An antibody against an ACT domain-containing protein from Peptoniphilus

How does an antibody grip a surface where greasy side chains sit beside charges of both signs, and where helices adjoin strands? That was the chemical problem posed by this site on an ACT domain-containing protein from Peptoniphilus. All structures and outcomes here came from prediction, and none from experiment.

The target sequence: MKAVINIVGKDKVGIVHKSTGLLVKYGINIVDINQTIIDGYFNMIMIVDISKMSGSFDDLIHDYGKLEREIEVKIKVMHEDIFNAMHII

The starting antibody Fv: VH: QVQLVQSGAEVKKPGASVKVSCKASGYNFTIFKIHWVRQAPGQGLEWMGTINPNKGNTNYAQKFQGRVSMTRDTSTSTVYMELSSLRYEDTAVYYCARYIHSGFFGGGGYLTLFLGYWGQGTLVTVSS VL: QSVLTQPASVSGSPGQSITISCTGTSSEIEDFDAISWYQQHPGKAPKLMIYEVSKRPSGVSSRFSGSKSGNTASLTISGLQAEDEADYYCFSEAKNGRLVFGGGTKLTVL

Predicted starting complex, target first:
């Protein structure tokens, strides 16, 4: 069971640390990661394995929503099934 | 499509218990919390508590601590809300509901959770 | 008493606009940018009308709009129609992880 996490915003110190810290909190492994900075804008896509996570997907979304507001970036967290359904359509 | 289908109406005497079921379909049951909300006749919506179907852990509103028990059966994708020591004022419609996040609607914005899926409601009447 | 305060009732005539307020406190409400609004007709489950203060789900009429100023969220319904007669609730998470509905507002269309 996988989720996709996308983070976009003005590049600033600590985005990677704070975003991956939430994964550690829930015991979530990163399967793939791609990160770029273009014209001062940070863009990162993580594919993570949530099959053994502690807590719920709702909790993960809630914490990333708080982080999104704290560091003023845009974060999308999508369950693999929702991502696959959107892609097919 | 996500569906939450609840058990039928019940009539109970004061001091009895009631167990309402909520069967979920159309999504991965184990990774989304289920919330229970009740509404007494002519009254507003009142959150009772939440169950995480993954491990069955719960969070109850303080008002219901000691009287409410929420459980799940992952093999049938069903959650249960049991309310014991029923009082006349427990007469209400009981709803199960599930969050969705803002990204599901395809709009940009901050991540938030809101109650987008509701069961049809279960009327529990407490009378002698 | 709910930590989200709404007026008990509002009324308006067909074609008018009305506004329903929802006021909380920063000590109790987790995030005022996450306020949502629900419509409930008698005998029906609540229906999501507005999320994140001002956003509409697909299928909700553009006559419904939302806004926020400080700790007060507002739901505005323009061009009132008879079917808008319902109860309306604001909703948020509290700081202690609890879920909170406002006390509800009965809208009467005269």
């Amino acid at each position: 069971m996988k989720a996709v996490i996308n983070i976009v915003g003005k590049d600033k110190v600590g985005i990677v640390h704070k975003s991956t810290g939430l994964l550690v909190k829930y015991g979530i492994n990163i399967v793939d990661i791609n990160q770029t900075i273009i014209d001062g804008y940070f863009n990162m896509i993580m594919i993570v394995d949530i099959s053994k996570m502690s807590g719920s997907f709702d909790d993960l979304i809630h914490d990333y929503g708080k982080l999104e507001r704290e560091i003023e970036v845009k974060i999308k967290v999508m369950h693999e099934d929702i991502f696959n359904a959107m892609h097919i359509i | 499509q996500v569906q939450l289908v609840q058990s039928g109406a019940e009539v109970k005497k004061p001091g009895a218990s009631v167990k309402v079921s909520c069967k979920a379909s159309g999504y991965n049951f184990t990774i989304f919390k289920i919330h229970w909300v009740r509404q007494a006749p002519g009254q507003g919506l009142e959150w009772m508590g939440t169950i995480n179907p993954n491990k069955g852990n719960t969070n109850y509103a303080q008002k219901f601590q000691g009287r409410v028990s929420m459980t799940r059966d992952t093999s049938t994708s069903t959650v249960y809300m049991e309310l014991s020591s029923l009082r006349y004022e427990d007469t209400a419609v009981y709803y199960c509901a599930r969050y969705i996040h803002s990204g599901f609607f395809g709009g940009g914005g901050y991540l938030t959770l809101f109650l987008g899926y509701w069961g049809q409601g279960t009327l529990v009447t407490v009378s002698s | 008493q709910s930590v989200l305060t709404q007026p008990a009732s509002v009324s308006g005539s067909p074609g008018q606009s009305i506004t329903i307020s929802c006021t909380g406190t920063s000590s109790e409400i987790e995030d005022f940018d996450a306020i949502s609004w629900y419509q409930q007709h008698p005998g029906k489950a609540p229906k999501l009308m507005i999320y994140e203060v001002s956003k509409r789900p697909s299928g909700v009429s553009s006559r419904f709009s939302g806004s926020k100023s400080g700790n007060t969220a507002s739901l505005t319904i323009s061009g009132l129609q008879a079917e808008d007669e319902a109860d309306y609730y604001c909703f948020s998470e509290a700081k202690n992880g609890r879920l909170v509905f406002g006390g509800g507002t009965k809208l009467t269309v005269l």

Numbering is sequential along each chain. Antibody residues are marked VH or VL, and unmarked residues belong to the target.

At the start, VH Ile31 and VH Phe32 in CDR-H1 rested against Phe57, while VH Lys33 formed a salt bridge with Asp59. CDR-H3 lay along the helix bearing Ile61, and VL reached His62 and Arg69. Each mutant was built on the best design so far and compared with it.

The first mutant, VH Lys33→Asn + VH His101→Leu, was far inferior by the score. No reliable pose emerged. Asparagine could not replace the salt bridge to Asp59, and leucine removed a polar CDR-H3 ring that had touched Ile61. Either loss might have been responsible.

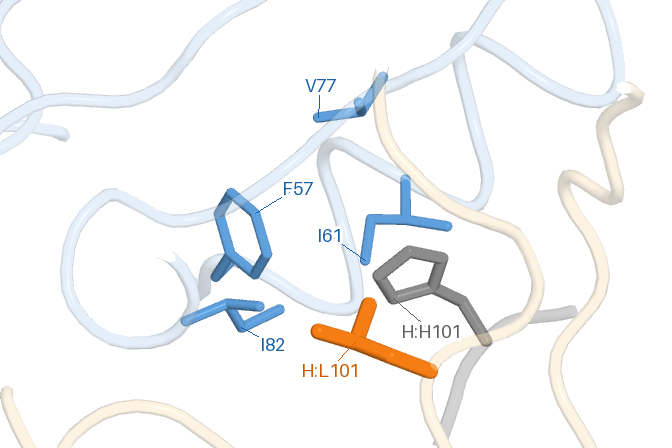
VH His101→Leu near Phe57, Ile61, Val77 and Ile82, with the old side chain gray, the new one orange and the target blue. Each close-up shows one of several predicted models, with close polar atoms joined by dashes; the text goes by what most predictions agree on, which may be fewer bonds.

VH Asn52→Tyr + VH His101→Met was predicted to destabilize the complex greatly, and it too lacked a dependable pose. VH Asn52, in CDR-H2, had only grazed Gly55 and Ser56. Both mutants so far had replaced VH His101, which cast suspicion on that edit without isolating it.

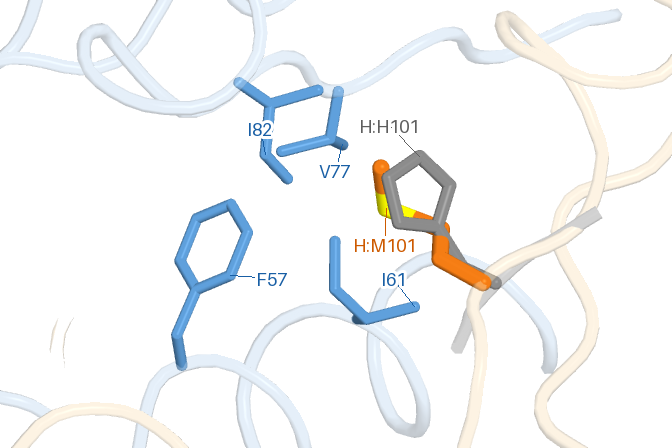
VH His101→Met with Phe57, Ile61, Val77 and Ile82.

VH Ile31→Leu + VH Gly103→Gln proved superior by the score, and both edits were kept. The leucine retained the backbone hydrogen bond to Phe57 and the contact with Ile50, but traded packing on Phe57 and His79 for Met1. In CDR-H3, where glycine had made no lasting contact, glutamine hydrogen-bonded to the backbone of Val77, a natural partner for an amide. The pose also shifted, adding bonds from VH Asn54 to Gly55 and from VH Gly108 to Lys74, so credit could not be divided.

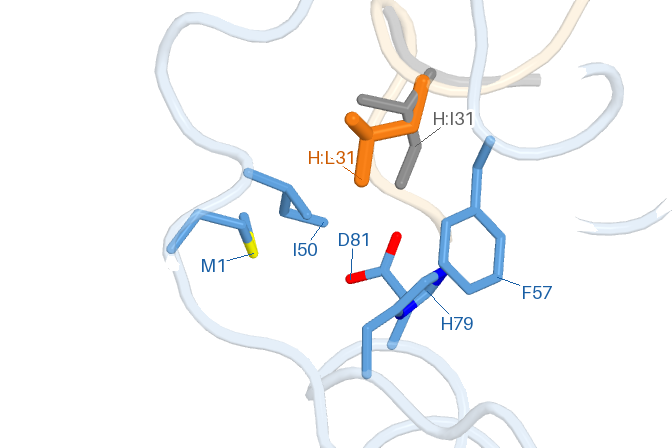
VH Ile31→Leu with Met1, Ile50, Phe57, His79 and Asp81.

VH Gly109→Asp, in CDR-H3, was predicted to stabilize the complex and was carried forward. The glycine had only brushed Lys74, whereas the aspartate took over the backbone hydrogen bond from VH Gly108. No salt bridge to Lys74 appeared, though a negative charge plausibly suited that neighborhood. VH Leu111 gained Val77, VH Leu31 gained Met53 and VL Asp33 paired with Arg69, while VH Tyr110 stopped packing on Glu68 and Arg69.

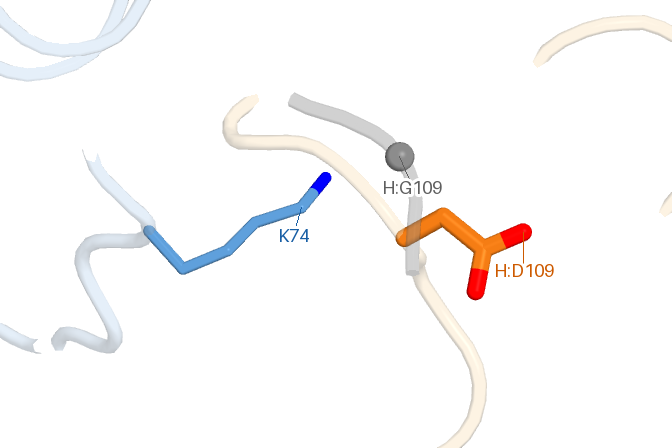
VH Gly109→Asp with Lys74.

With VH Leu31→Pro + VH Tyr99→Trp, the mutant was inferior by the score. Proline preserved the backbone bond to Phe57 and touched Met1 and His79, but gave up Ile50 and Met53. Tryptophan, in CDR-H3, lay against Asp58 as tyrosine had. The lost nonpolar packing may have mattered, as may the lost bond from VH Asn54 to Gly55.

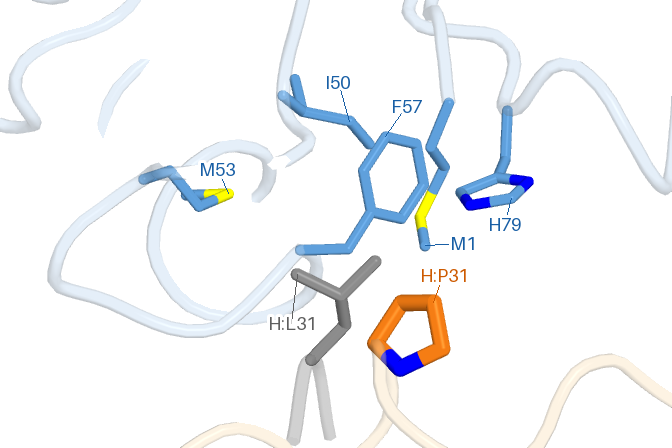
VH Leu31→Pro with Met1, Ile50, Met53, Phe57 and His79.

VH Gly108→Phe + VH Tyr110→His was predicted to destabilize the complex. The phenylalanine reached Lys76, and the histidine hydrogen-bonded to Glu68, which tyrosine had merely skimmed. However, the backbone bond to Lys74 moved from VH Asp109 back to VH Phe108. Perhaps the loop sat less comfortably that way, despite its new contacts.

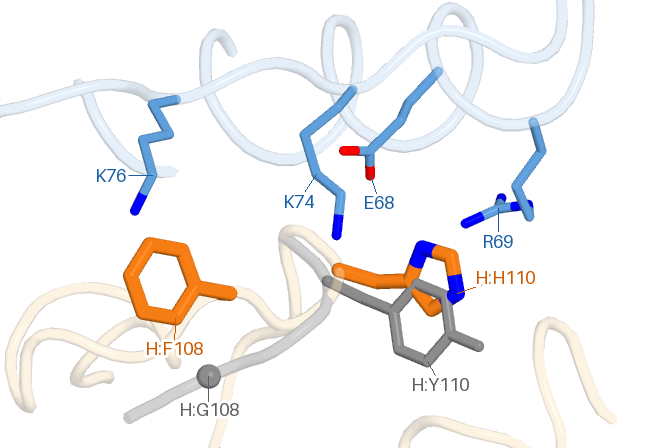
VH Gly108→Phe + VH Tyr110→His with Glu68, Arg69, Lys74 and Lys76.

VH Leu113→Met + VL Asp31→Glu came out inferior by the score. In CDR-H3, methionine still touched Asp58 and His62 but lost Ile61, suggesting that branched leucine fitted the helix better. The CDR-L1 glutamate kept its salt bridge to Arg69, but VL Asp33 lost its own, and VH Gln103 lost a bond to the Ile75 backbone.

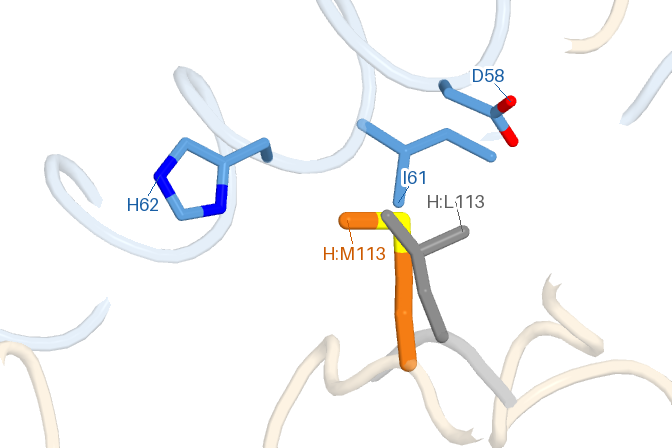
VH Leu113→Met with Asp58, Ile61 and His62.

The single edit VH Gly106→Ala was predicted to destabilize the complex. Neither residue made steady contact with the target. Elsewhere, VH Leu31 gained His79 and VL Asp33 lost Arg69. The contacts explained little, though CDR-H3 may have needed the backbone freedom of glycine here.

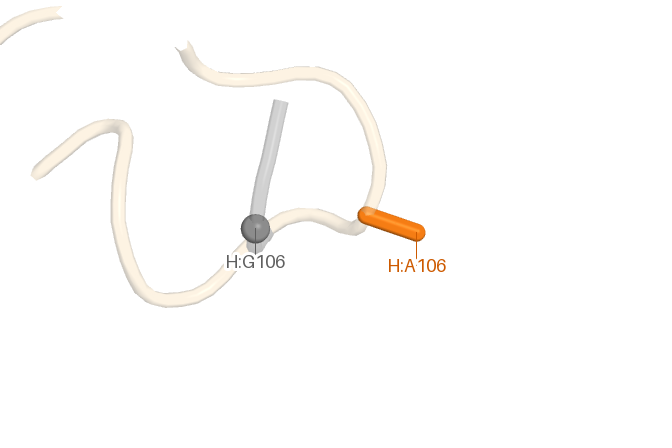
VH Gly106→Ala, with the old binder laid onto the new pose and no target residue close enough to draw.

VH Leu31→Phe + VH Tyr99→Ile was far inferior by the score, and no trustworthy pose was found. A rigid ring might have crowded the space among Met1, Ile50 and Met53, or isoleucine might have been a poor substitute for the aromatic ring against Asp58.

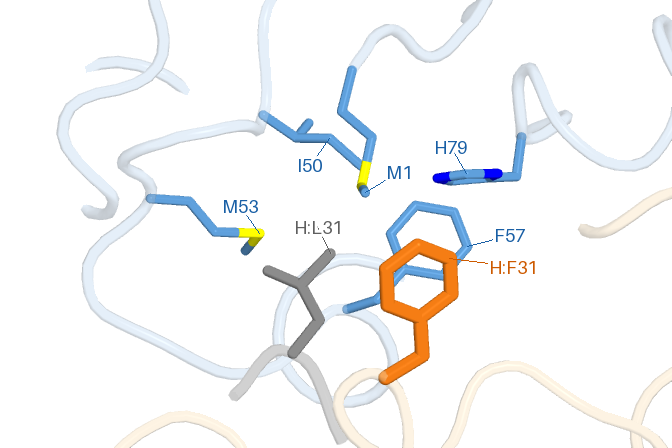
VH Leu31→Phe with Met1, Ile50, Met53, Phe57 and His79.

For VH Phe32→Tyr + VH Asp109→Tyr, the prediction was a destabilized complex. Packing on Phe57 and the backbone bond to Lys74 both survived, and VH Tyr110 regained Arg69, so the contacts did not explain the decline. Removing the negative charge near Lys74 was one possible cause, and placing a hydroxyl near Phe57 was another.

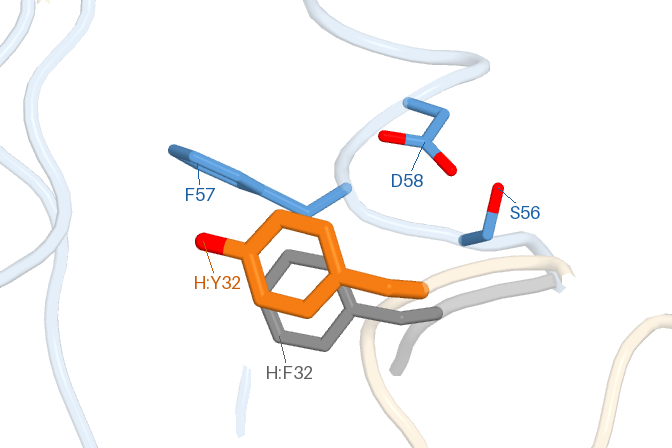
VH Phe32→Tyr with Ser56, Phe57 and Asp58.

VH Lys55→Thr + VH Leu111→Ile was far inferior by the score. The CDR-H2 residue hardly met the target in either form. VH Leu111, however, had spanned helix and strand, touching Ile61, Tyr64, Gly65, Ile75 and Val77. Isoleucine lost Tyr64 and Val77 while gaining backbone bonds to Glu68 and Arg69, and VH Leu31 left Ile50 and Met53. Branching nearer the backbone probably fitted this patch less well, although the edit was not tested alone.

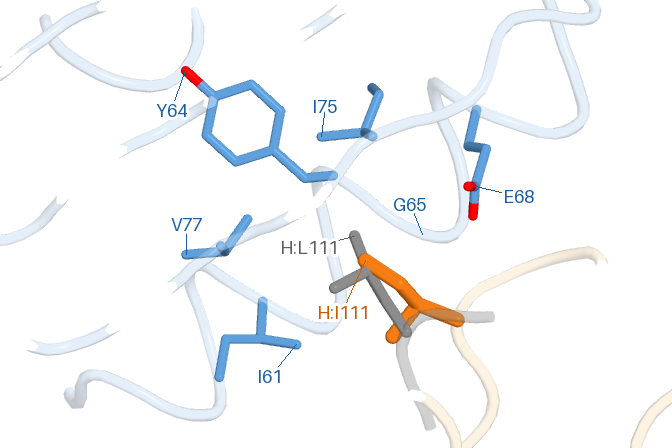
VH Leu111→Ile with Ile61, Tyr64, Gly65, Glu68, Ile75 and Val77.

VH Gln103→Lys was predicted to destabilize the complex severely. Glutamine had bonded to the backbones of Ile75 and Val77 and leaned on Lys76. Lysine kept only the Ile75 bond and formed a salt bridge with Glu68, while VH Leu111 lost Val77. An amide can both donate and accept hydrogen bonds, and that apparently served this strand better than a positive charge did.

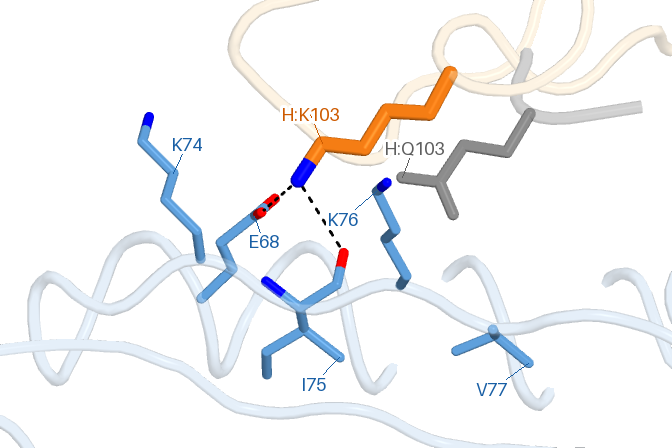
VH Gln103→Lys with Glu68, Lys74, Ile75, Lys76 and Val77.

The mutant VH Asn54→Gln + VH Leu113→Trp was far inferior by the score. The longer CDR-H2 amide lost its bonds to the backbones of Met53 and Gly55. Tryptophan hydrogen-bonded to His62 but left Asp58 and Ile61 for Gly65 and Lys66. VH Leu31 also lost its backbone bond to Phe57, suggesting that the added bulk had displaced the antibody.

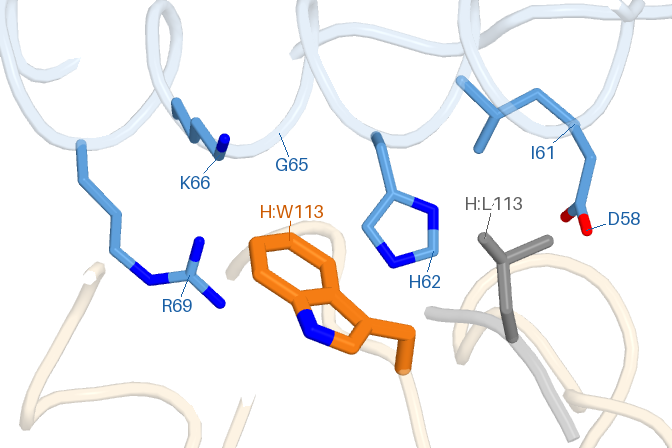
VH Leu113→Trp with Asp58, Ile61, His62, Gly65, Lys66 and Arg69.

VH Asn52→Asp + VH Phe104→Asp was predicted to stabilize the complex, and it became the best design so far. In CDR-H3, phenylalanine had simply rested on Ile82. Aspartate kept that contact, added packing on His79 and hydrogen-bonded to its backbone. VH Asp52 lay close to the like charge of Asp59, ordinarily a liability. The new hydrogen bond therefore seemed the likelier benefit, but the edits were never separated.

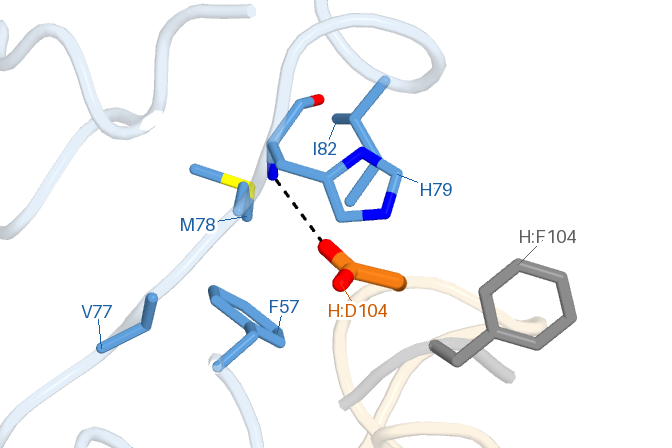
VH Phe104→Asp with Phe57, Val77, Met78, His79 and Ile82.

On its own, VH Tyr99→Ser was far inferior by the score and left no credible pose. The tyrosine had touched only Asp58, so its ring may also have braced CDR-H3. That fitted the earlier mutants, in which tryptophan retained a pose and isoleucine did not.

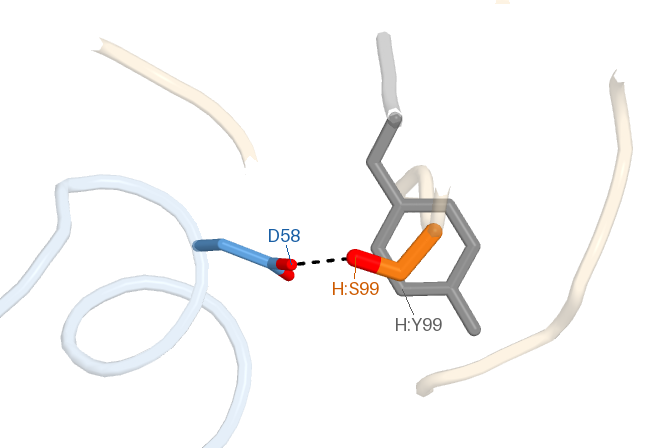
VH Tyr99→Ser with Asp58.

VH Phe32→His + VH Tyr99→Trp was predicted to destabilize the complex. Histidine abandoned Phe57 to hydrogen-bond with Asp58, against which tryptophan also packed. VH His101 lost a bond to the Val77 backbone, and VH Leu31 traded Met53 for Phe57 and His79. Giving up an aromatic pairing may have been costly, though both mutants carrying VH Trp99 had declined.

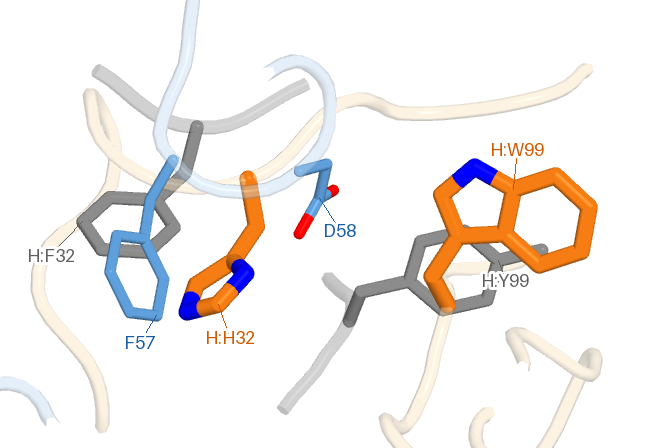
VH Phe32→His + VH Tyr99→Trp with Phe57 and Asp58.

The best design overall carried VH Ile31→Leu + VH Asn52→Asp + VH Gly103→Gln + VH Phe104→Asp + VH Gly109→Asp. It was far superior to the start by the score, with moderate confidence in its predicted interface.

Its sequence: VH: QVQLVQSGAEVKKPGASVKVSCKASGYNFTLFKIHWVRQAPGQGLEWMGTIDPNKGNTNYAQKFQGRVSMTRDTSTSTVYMELSSLRYEDTAVYYCARYIHSQDFGGGDYLTLFLGYWGQGTLVTVSS VL: QSVLTQPASVSGSPGQSITISCTGTSSEIEDFDAISWYQQHPGKAPKLMIYEVSKRPSGVSSRFSGSKSGNTASLTISGLQAEDEADYYCFSEAKNGRLVFGGGTKLTVL

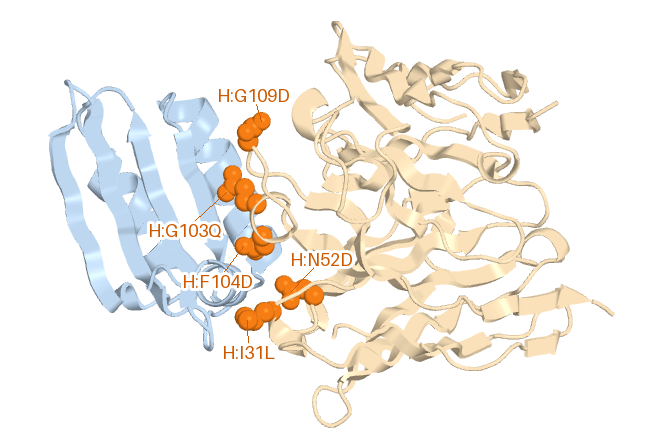
The whole final complex, with the target pale blue, the binder pale orange and side chains that differ from the start as orange spheres.

What, then, did this target want? The predictions favored leucines at VH 31, 111 and 113, against Met53 and the patch around Ile61, with VH Phe32 on Phe57 and VH Tyr99 on Asp58. They favored hydrogen bonds to the target backbone, made by VH Asn54 at Met53 and Gly55, and by VH His101, VH Gln103, VH Asp104 and the main chain of VH Gly108 and VH Asp109 from Lys74 to His79. Around the rim, the best design kept VH Lys33 against Asp59, VL Glu30 against Arg69 and VL Glu93 against His62.

The clearest things to avoid, each tested singly, were lysine at VH 103, serine at VH 99 and alanine at VH 106. Paired edits also argued, less firmly, against reshaping the leucines or replacing VH His101 with a nonpolar side chain. Overall, the predictions favored well-fitted nonpolar packing bordered by backbone hydrogen bonds over added bulk or a new salt bridge that cost existing contacts.